# Reshaping a minibinder against a bacterial polymer-forming cytoskeletal protein

The target was a bacterial polymer-forming cytoskeletal protein, possibly just one domain of it, and the starting design was a 78-residue minibinder.

Target sequence: MGSSPKFNEKDVGFIGEDLVLEGTVHSRNKLVIHGTIKGVISGEDEITIGKSGNVHGSISGGLVTVAGKVEGDVNIQDHLEISPTGNIEGEIRVPPGKLVIHEGAEISGQCFITSSDKKSISSKS

Starting design: GYNLPFDIEYKSTPGVLELRLKIPVEEESGEIKIFYVEILEVNGVETMKVKVEEPEDGERARRLAREIVDDQMRIVPN

Predicted starting complex, target first:
Amino acid sequence: MGSSPKFNEKDVGFIGEDLVLEGTVHSRNKLVIHGTIKGVISGEDEITIGKSGNVHGSISGGLVTVAGKVEGDVNIQDHLEISPTGNIEGEIRVPPGKLVIHEGAEISGQCFITSSDKKSISSKS
Amino acid sequence: GYNLPFDIEYKSTPGVLELRLKIPVEEESGEIKIFYVEILEVNGVETMKVKVEEPEDGERARRLAREIVDDQMRIVPN
Repeated sequence: MGSSPKFNEKDVGFIGEDLVLEGTVHSRNKLVIHGTIKGVISGEDEITIGKSGNVHGSISGGLVTVAGKVEGDVNIQDHLEISPTGNIEGEIRVPPGKLVIHEGAEISGQCFITSSDKKSISSKS
Repeated sequence: GYNLPFDIEYKSTPGVLELRLKIPVEEESGEIKIFYVEILEVNGVETMKVKVEEPEDGERARRLAREIVDDQMRIVPN
């Protein structure tokens, strides 16, 4: 009888520690990665690379937290946080002021600071 | 603000934070020159070392590195 919809809070994508995936992973909801992904990850919501997570390839997302290892390209639209256990090797594309690096983290590679959308918003004082 | 790609190496051990930057700068001729900057924090005390081809670029390298660190990223101590 109930017509109440389920909450989307249970639609979190999980890639478990023992999984090894090759290819493309796309998620509309939060994605938590504890296993190994070789390929492309894109998300419309938060992406978390857990401490045991290993990504070889590219990540494209809005809010991304890295506590594991990423080798490749990280393309961020809103916020990248590298936890004390996080390790990124490769290229990072992130907006100005949106790269947060915690003590303990390791980064080795190239950083591209993406342009602000100055032409899309009128000037303000 | 700075909008060219730059190389970054960041790592830390207890009591020591190390950030190394390779910052490309376009010369008037159109050639790209690299400023090398090391920022070291030992027990809360920060020092900055720069390597530039011409001594007069030293201040510019320091200012540019500071802009990158202060405006383009945020390093959070534990």

All structures and outcomes described here were computed, and none was measured in an experiment. Changes were always made to the binder, and every residue numbered above 78 belongs to the target.

The starting design held the target mainly through two strands. In its first strand, F6, I8 and Y10 made backbone hydrogen bonds to the target's C111, G109 and I107. In its fifth, R74 and V76 paired with the target's L99, I101 and E103. Binder side chains covered the hydrophobic L99, I101, I107, C111 and I113. A script chose the changes, applying each set to the running best.

## Round 1: K11->I + D71->T + V76->A

K11 grazed the target's A105 and E106, D71 made a backbone hydrogen bond to G97, and V76 lay against H102 while pairing with I101 and E103. The variant was inferior by the score and was set aside. The backbone bonds at 71 and 76 survived, but I8 lost its packing on I107, and N78 its packing on E103. Alanine favors strands less than valine does, which may have contributed.

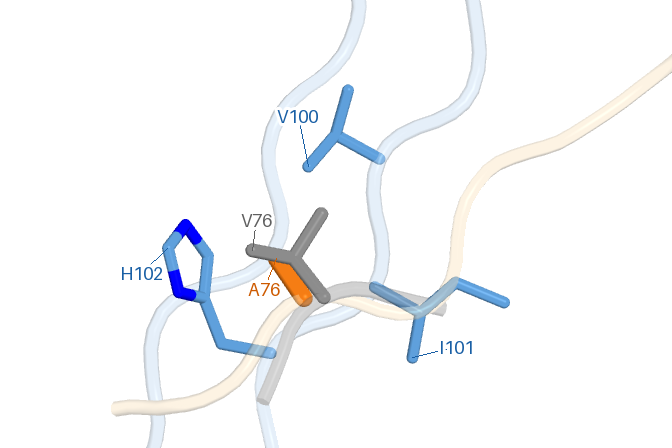
V76->A beside the target's V100, I101 and H102, with the old side chain gray, the new one orange and target residues blue. Dashes in these pictures mark polar contacts in a single prediction; the text counts only contacts that most of the models share.

## Round 2: F6->M + P77->G

F6 paired with the target's C111 and rested its ring on C111 and I113, while P77 only brushed E103. Predicted affinity fell sharply, and the pair was dropped. The variant could not be placed on the target with confidence. Flexible methionine may have replaced the ring poorly, or glycine may have loosened the binder's tail.

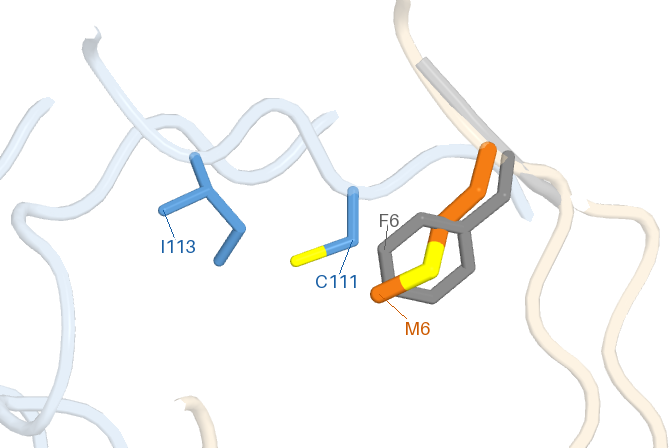
F6->M with the target's C111 and I113.

## Round 3: V76->I + P77->N

V76 packed against the target's H102, and P77 scarcely reached E103. Predicted affinity held about steady, so the running best stayed. I76 kept the strand pairing and also reached V100, while N77 remained peripheral and N78 stopped packing on E103. Isoleucine, β-branched like valine, apparently suited the strand, but the extra contact brought no net benefit here.

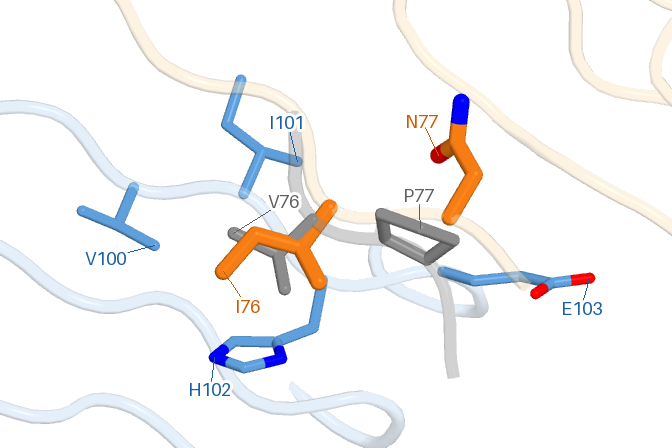
V76->I + P77->N near the target's V100, I101, H102 and E103.

## Round 4: P5->Q + F6->K + M73->S

P5 lay on the target's Q110 and F112, F6 on C111 and I113, and M73 on L99. By the score, the result was far inferior, and it was discarded. No reliable binding arrangement emerged. Putting a charge at 6 and a small polar group at 73 probably left hydrophobic target surface without suitable partners.

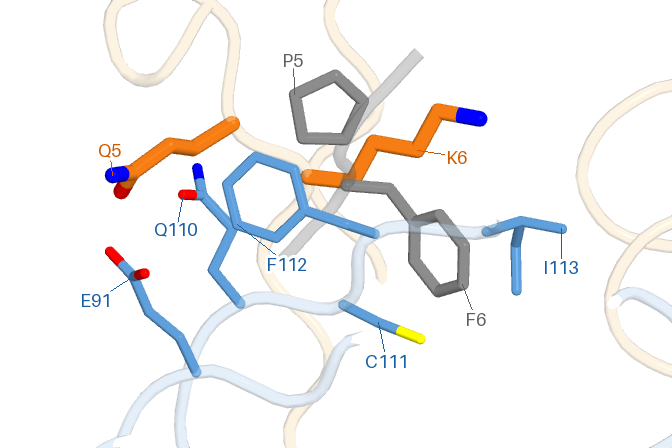
F6->K + P5->Q, laid onto the earlier design's pose, near the target's Q110, C111, F112 and I113.

## Round 5: D71->E + N78->E

D71 was bonded through its backbone to the target's G97, and N78 both hydrogen-bonded to E103 and packed against it. The variant was level with the running best by the score and did not replace it. E71 only skimmed P96 and G97, and E78 kept a backbone bond to E103 while bringing like charges together. Both sites lay at the interface's edges, where water may have softened these costs.

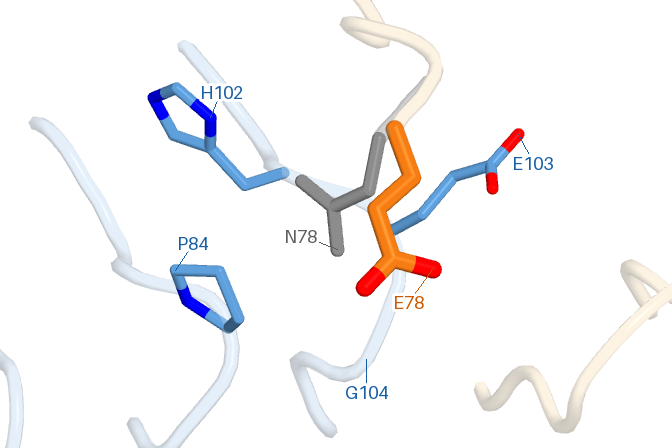
N78->E near the target's H102, E103 and G104.

## Round 6: N3->H + P5->Q + Y10->N

N3 had little contact with the target's I113, and P5 packed on Q110 and F112. Y10 covered I101, A105 and I107 and paired with the backbone of I107. A large fall in predicted affinity followed, and nothing was kept. The modelled placement became uncertain. A plausible cause was that small, polar asparagine could not cover the patch as the ring had.

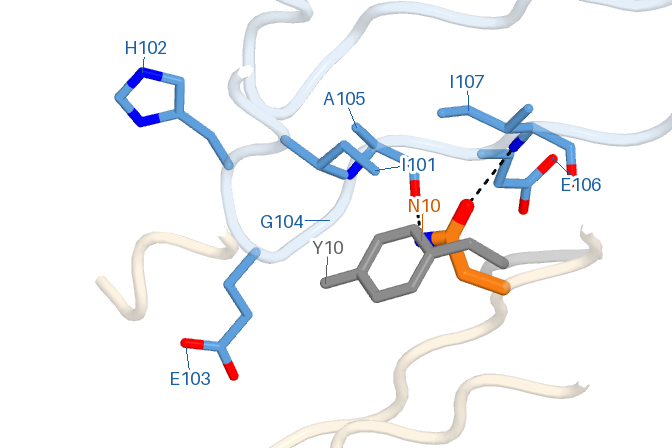
Y10->N with the target's I101, A105, I107 and neighboring residues.

## Round 7: F6->E + Y10->H

The two aromatic residues covered separate parts of the target: C111 and I113 for F6, and I101, A105 and I107 for Y10. This design proved far inferior by the score and was left behind. It found no well-defined position on the target. Burying glutamate is costly and histidine is more polar than tyrosine, so both hydrophobic contacts may have suffered.

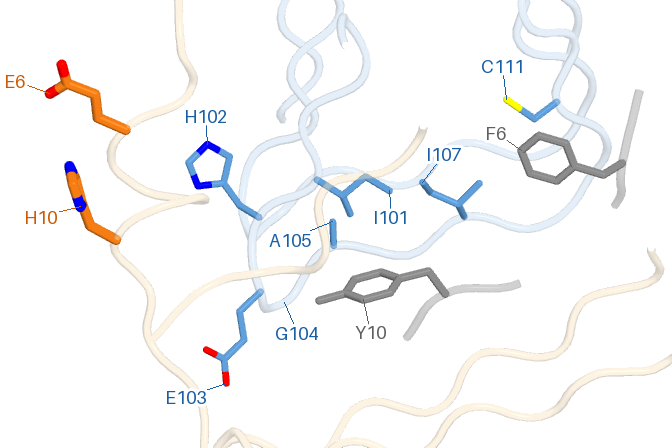
Y10->H + F6->E, laid onto the earlier design's pose, near the target's I101, A105, I107 and C111.

## Round 8: P5->E + M73->I + V76->I

P5 sat against the target's Q110 and F112, M73 against L99, and V76 against H102. Predicted affinity rose, and this became the running best. E5 still touched F112, I73 kept L99, and I76 added V100. The binder's L4 now packed on I113 and formed a backbone hydrogen bond with it, although I8 lost I107.

Proline lacks a backbone NH and disrupts regular strands, so its removal may have let the pairing extend. V76->I had brought no gain alongside P77->N, which pointed toward positions 5 and 73 without separating them.

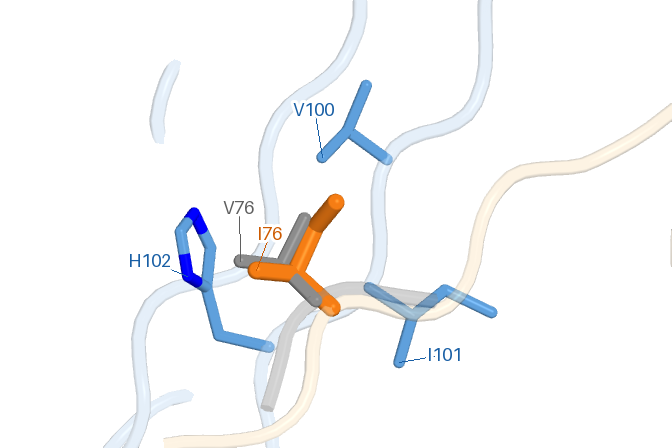
V76->I against the target's V100, I101 and H102.

## Round 9: F6->W + Q72->M + P77->S

F6 packed on the target's C111 and I113, Q72 touched I113 and made a backbone bond to G97, and P77 grazed E103. Predicted affinity dropped steeply, so the Round 8 design remained. W6 and M72 kept the old contacts, and M72 added P96, while N78 lost a hydrogen bond and its packing with E103. These shifts hardly explained so large a fall, though tryptophan may have been too bulky.

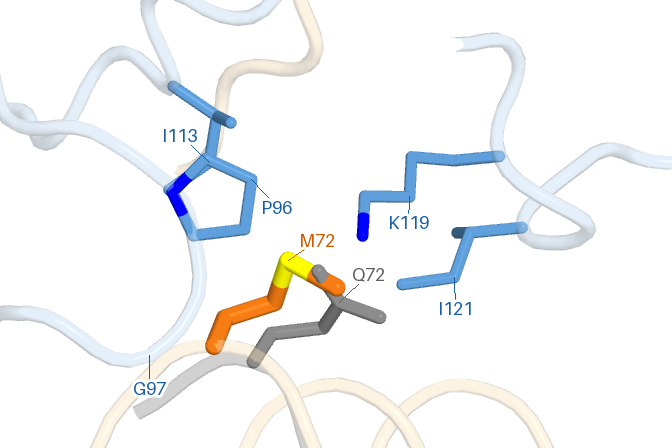
Q72->M near the target's P96, G97 and I113, with the old binder laid onto the new pose.

## Round 10: E5->L + I8->M + I76->E

E5 touched the target's F112, I8 paired with G109, and I76 packed on V100 and H102. The score was essentially unchanged, and the changes were not adopted. L5 added Q110, M8 reached I101, I107 and C111, and E76 preserved the contacts of isoleucine. Gains and losses may have cancelled, or these positions may simply accept varied side chains.

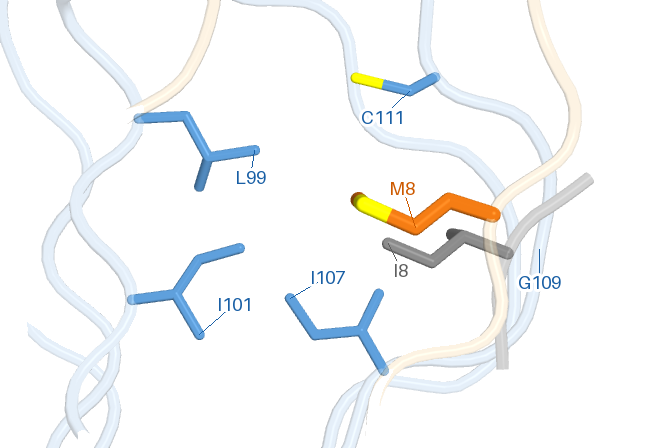
I8->M among the target's L99, I101, I107, G109 and C111.

## Round 11: F6->Y + P77->H + N78->Y

F6 lay over the target's C111 and I113, P77 was marginal, and N78 hydrogen-bonded to and packed on E103. The combination was markedly inferior by the score and went no further. Y6 retained the ring's contacts, H77 stayed marginal, and Y78 shifted its packing to H102, bonding to it as well. The contacts offered no clear explanation, although a hydroxyl at 6 could have been awkward to bury.

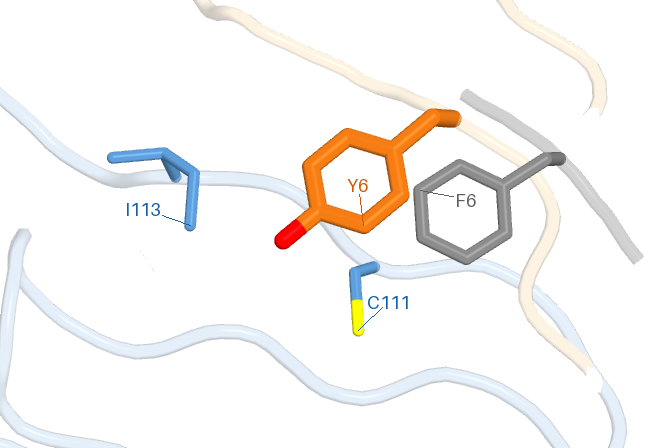
F6->Y over the target's C111 and I113.

## Round 12: E9->I + Y10->F

E9 lightly touched the target's I107 and S108, while Y10 packed on I101 and A105 and paired with I107. The variant was superior by the score and took over as the running best. I9 remained peripheral, but F10 added packing on I107. Elsewhere, N3 gained a hydrogen bond to T114 and Q72 lost contact with I113. A ring without a hydroxyl plausibly suited this nonpolar patch better, though the two changes were not tested apart.

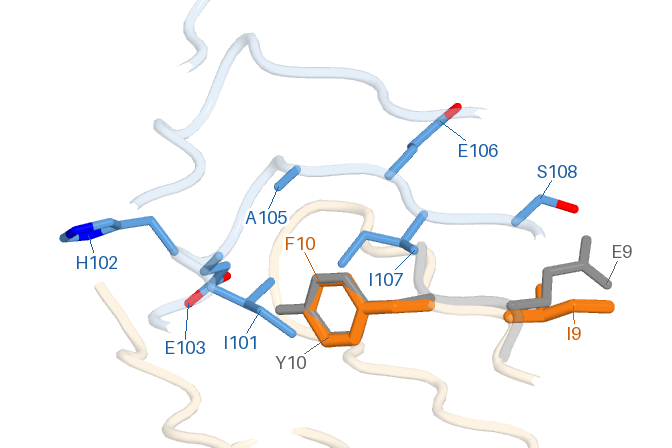
Y10->F + E9->I near the target's I101, A105, I107 and S108.

## Round 13: F10->Y + N78->D

F10 covered the target's I101, A105 and I107, and N78 sat against E103. Predicted affinity fell, leaving the Round 12 design in place. Y10 no longer packed on I107, while D78 kept the contacts of asparagine. Since an acidic residue at 78 had been tolerated in Round 5, the restored hydroxyl was the likelier cause.

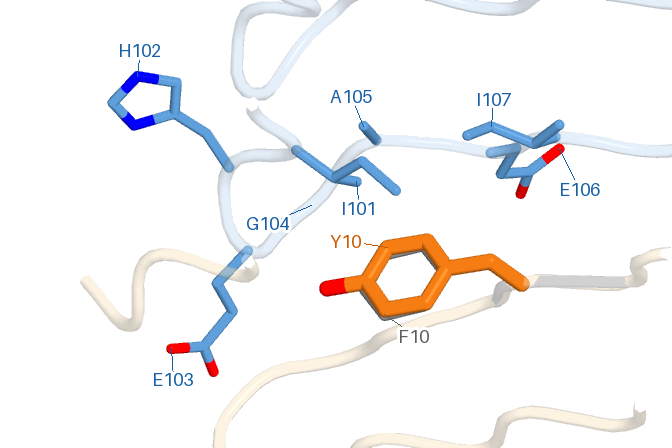
F10->Y beside the target's I101, A105, I107 and nearby residues.

## Round 14: N3->S + F6->V

N3 hydrogen-bonded to the target's T114, and F6 packed on C111 and I113. By the score this pair was inferior, and it was not retained. S3 lost the hydrogen bond, and V6 kept its backbone pairing but packed on neither residue. F10 also lost I107, while E5 gained Q110 and Q72 regained I113. Valine was probably too short to replace the ring.

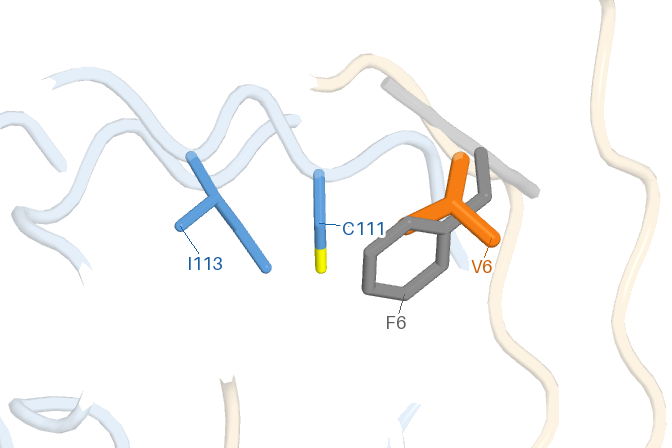
F6->V facing the target's C111 and I113.

## Round 15: D7->Q + I73->Y

D7 by now only brushed the target's G109 and Q110, whereas I73 packed on L99. Predicted affinity fell a long way, and the running best stood. The complex could no longer be modelled with confidence. Methionine and isoleucine had both fitted at 73, so a broad, rigid tyrosine may have crowded the site, though D7->Q could not be excluded.

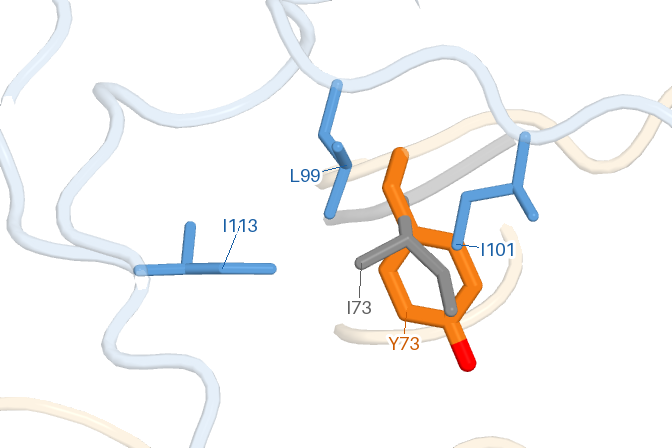
I73->Y near the target's L99, I101 and I113.

## Round 16: I9->E + E41->T

I9 grazed the target's I107 and S108, and E41, in the binder's third strand, had no consistent target contact. Predicted affinity rose, and both changes were carried forward. Neither new side chain made substantial contact. G15 gained a backbone hydrogen bond to E103 and Q72 packed on I113 again, while N3 lost T114 and F10 lost its packing on I107.

The benefit was probably indirect, perhaps because threonine favors strands and steadied the fold. The return of glutamate also suggested that isoleucine at 9 had been dispensable.

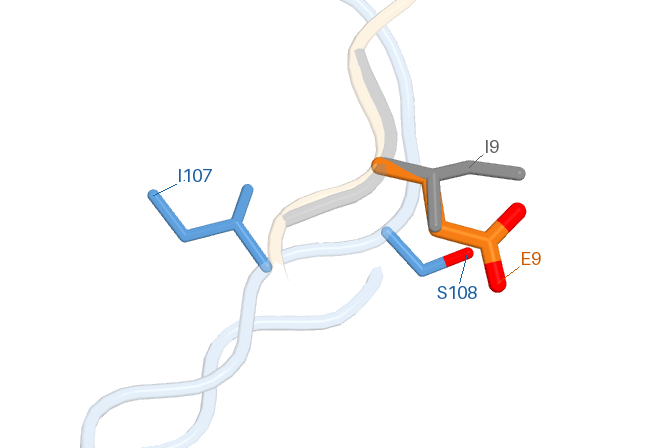
I9->E beside the target's I107 and S108.

## Round 17: F10->Y + Q72->N + P77->N

F10 packed on the target's I101 and A105, Q72 bonded to G97 and touched I113, and P77 skimmed E103. The outcome was far inferior by the score, so the Round 16 design stayed. All three replacements kept those contacts. G15 lost its bond to E103 and N78 its packing there, while Y2 and N3 gained contacts with S115 and T114. This exchange did not readily account for the size of the loss.

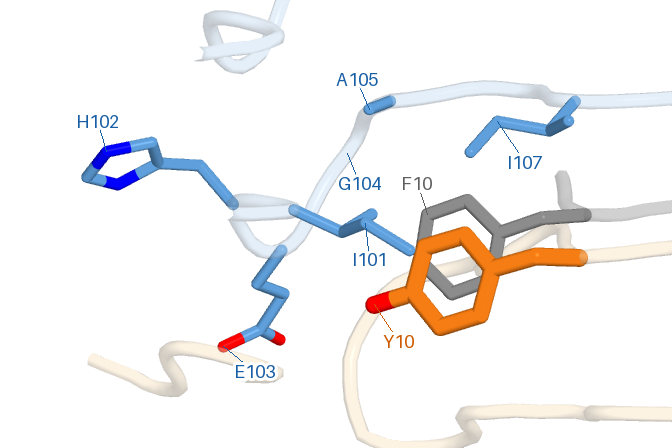
F10->Y near the target's I101, E103, A105 and I107.

## Round 18: F10->Y + Q72->N

F10 again started on the target's I101 and A105, and Q72 on G97 and I113. Predicted affinity fell heavily, and the variant was rejected. Y10 added packing on I107, N72 lost the backbone bond to G97, and I73 replaced I75 against I101.

P77->N was therefore not needed for a large loss. Tyrosine at 10 accompanied a fall whether or not it reached I107, so its polarity may have mattered more than that contact. Shortening the side chain at 72 may have added to the cost.

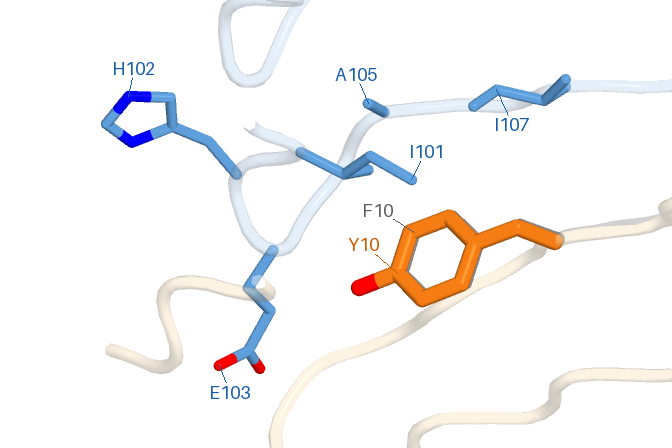
F10->Y with the target's I101, H102, E103, A105 and I107.

## The final design and what the target wants

The overall best was the Round 16 design, which carried P5->E + Y10->F + E41->T + M73->I + V76->I relative to the start. It was far superior to the starting design by the score, and its predicted interface was confident.

Final design: GYNLEFDIEFKSTPGVLELRLKIPVEEESGEIKIFYVEILTVNGVETMKVKVEEPEDGERARRLAREIVDDQIRIIPN

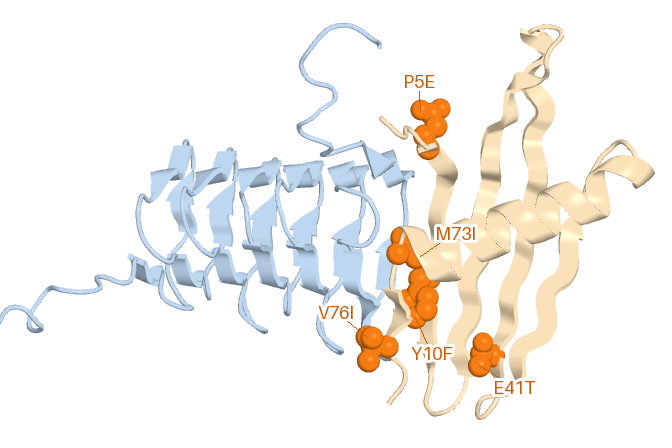
The whole final complex, with the target pale blue, the binder pale orange and side chains that differ from the start as orange spheres.

The predictions favored a binder that pairs backbone with both stretches of the target: positions 2, 4, 6, 8 and 10 along S115 to I107, and 74 and 76 along L99 to E103. A residue other than proline at 5 appeared to help extend the first pairing.

Among side chains, they favored phenylalanine at 6 over the target's C111 and I113, and phenylalanine at 10 over I101 and A105. Aliphatic residues suited 4, 73 and 75, against I113, L99 and I101. Glutamine was preferred at 72, while 8, 76 and 78 seemed more permissive.

Every variant that replaced F6 or Q72, made position 10 more polar, or put serine or tyrosine at 73 had lower predicted affinity. Those changes always came with others, so the individual causes remain inferences. On that evidence, the predictions favored keeping the strand pairing intact and avoiding charge, hydroxyl groups or poorly matched bulk over the hydrophobic core.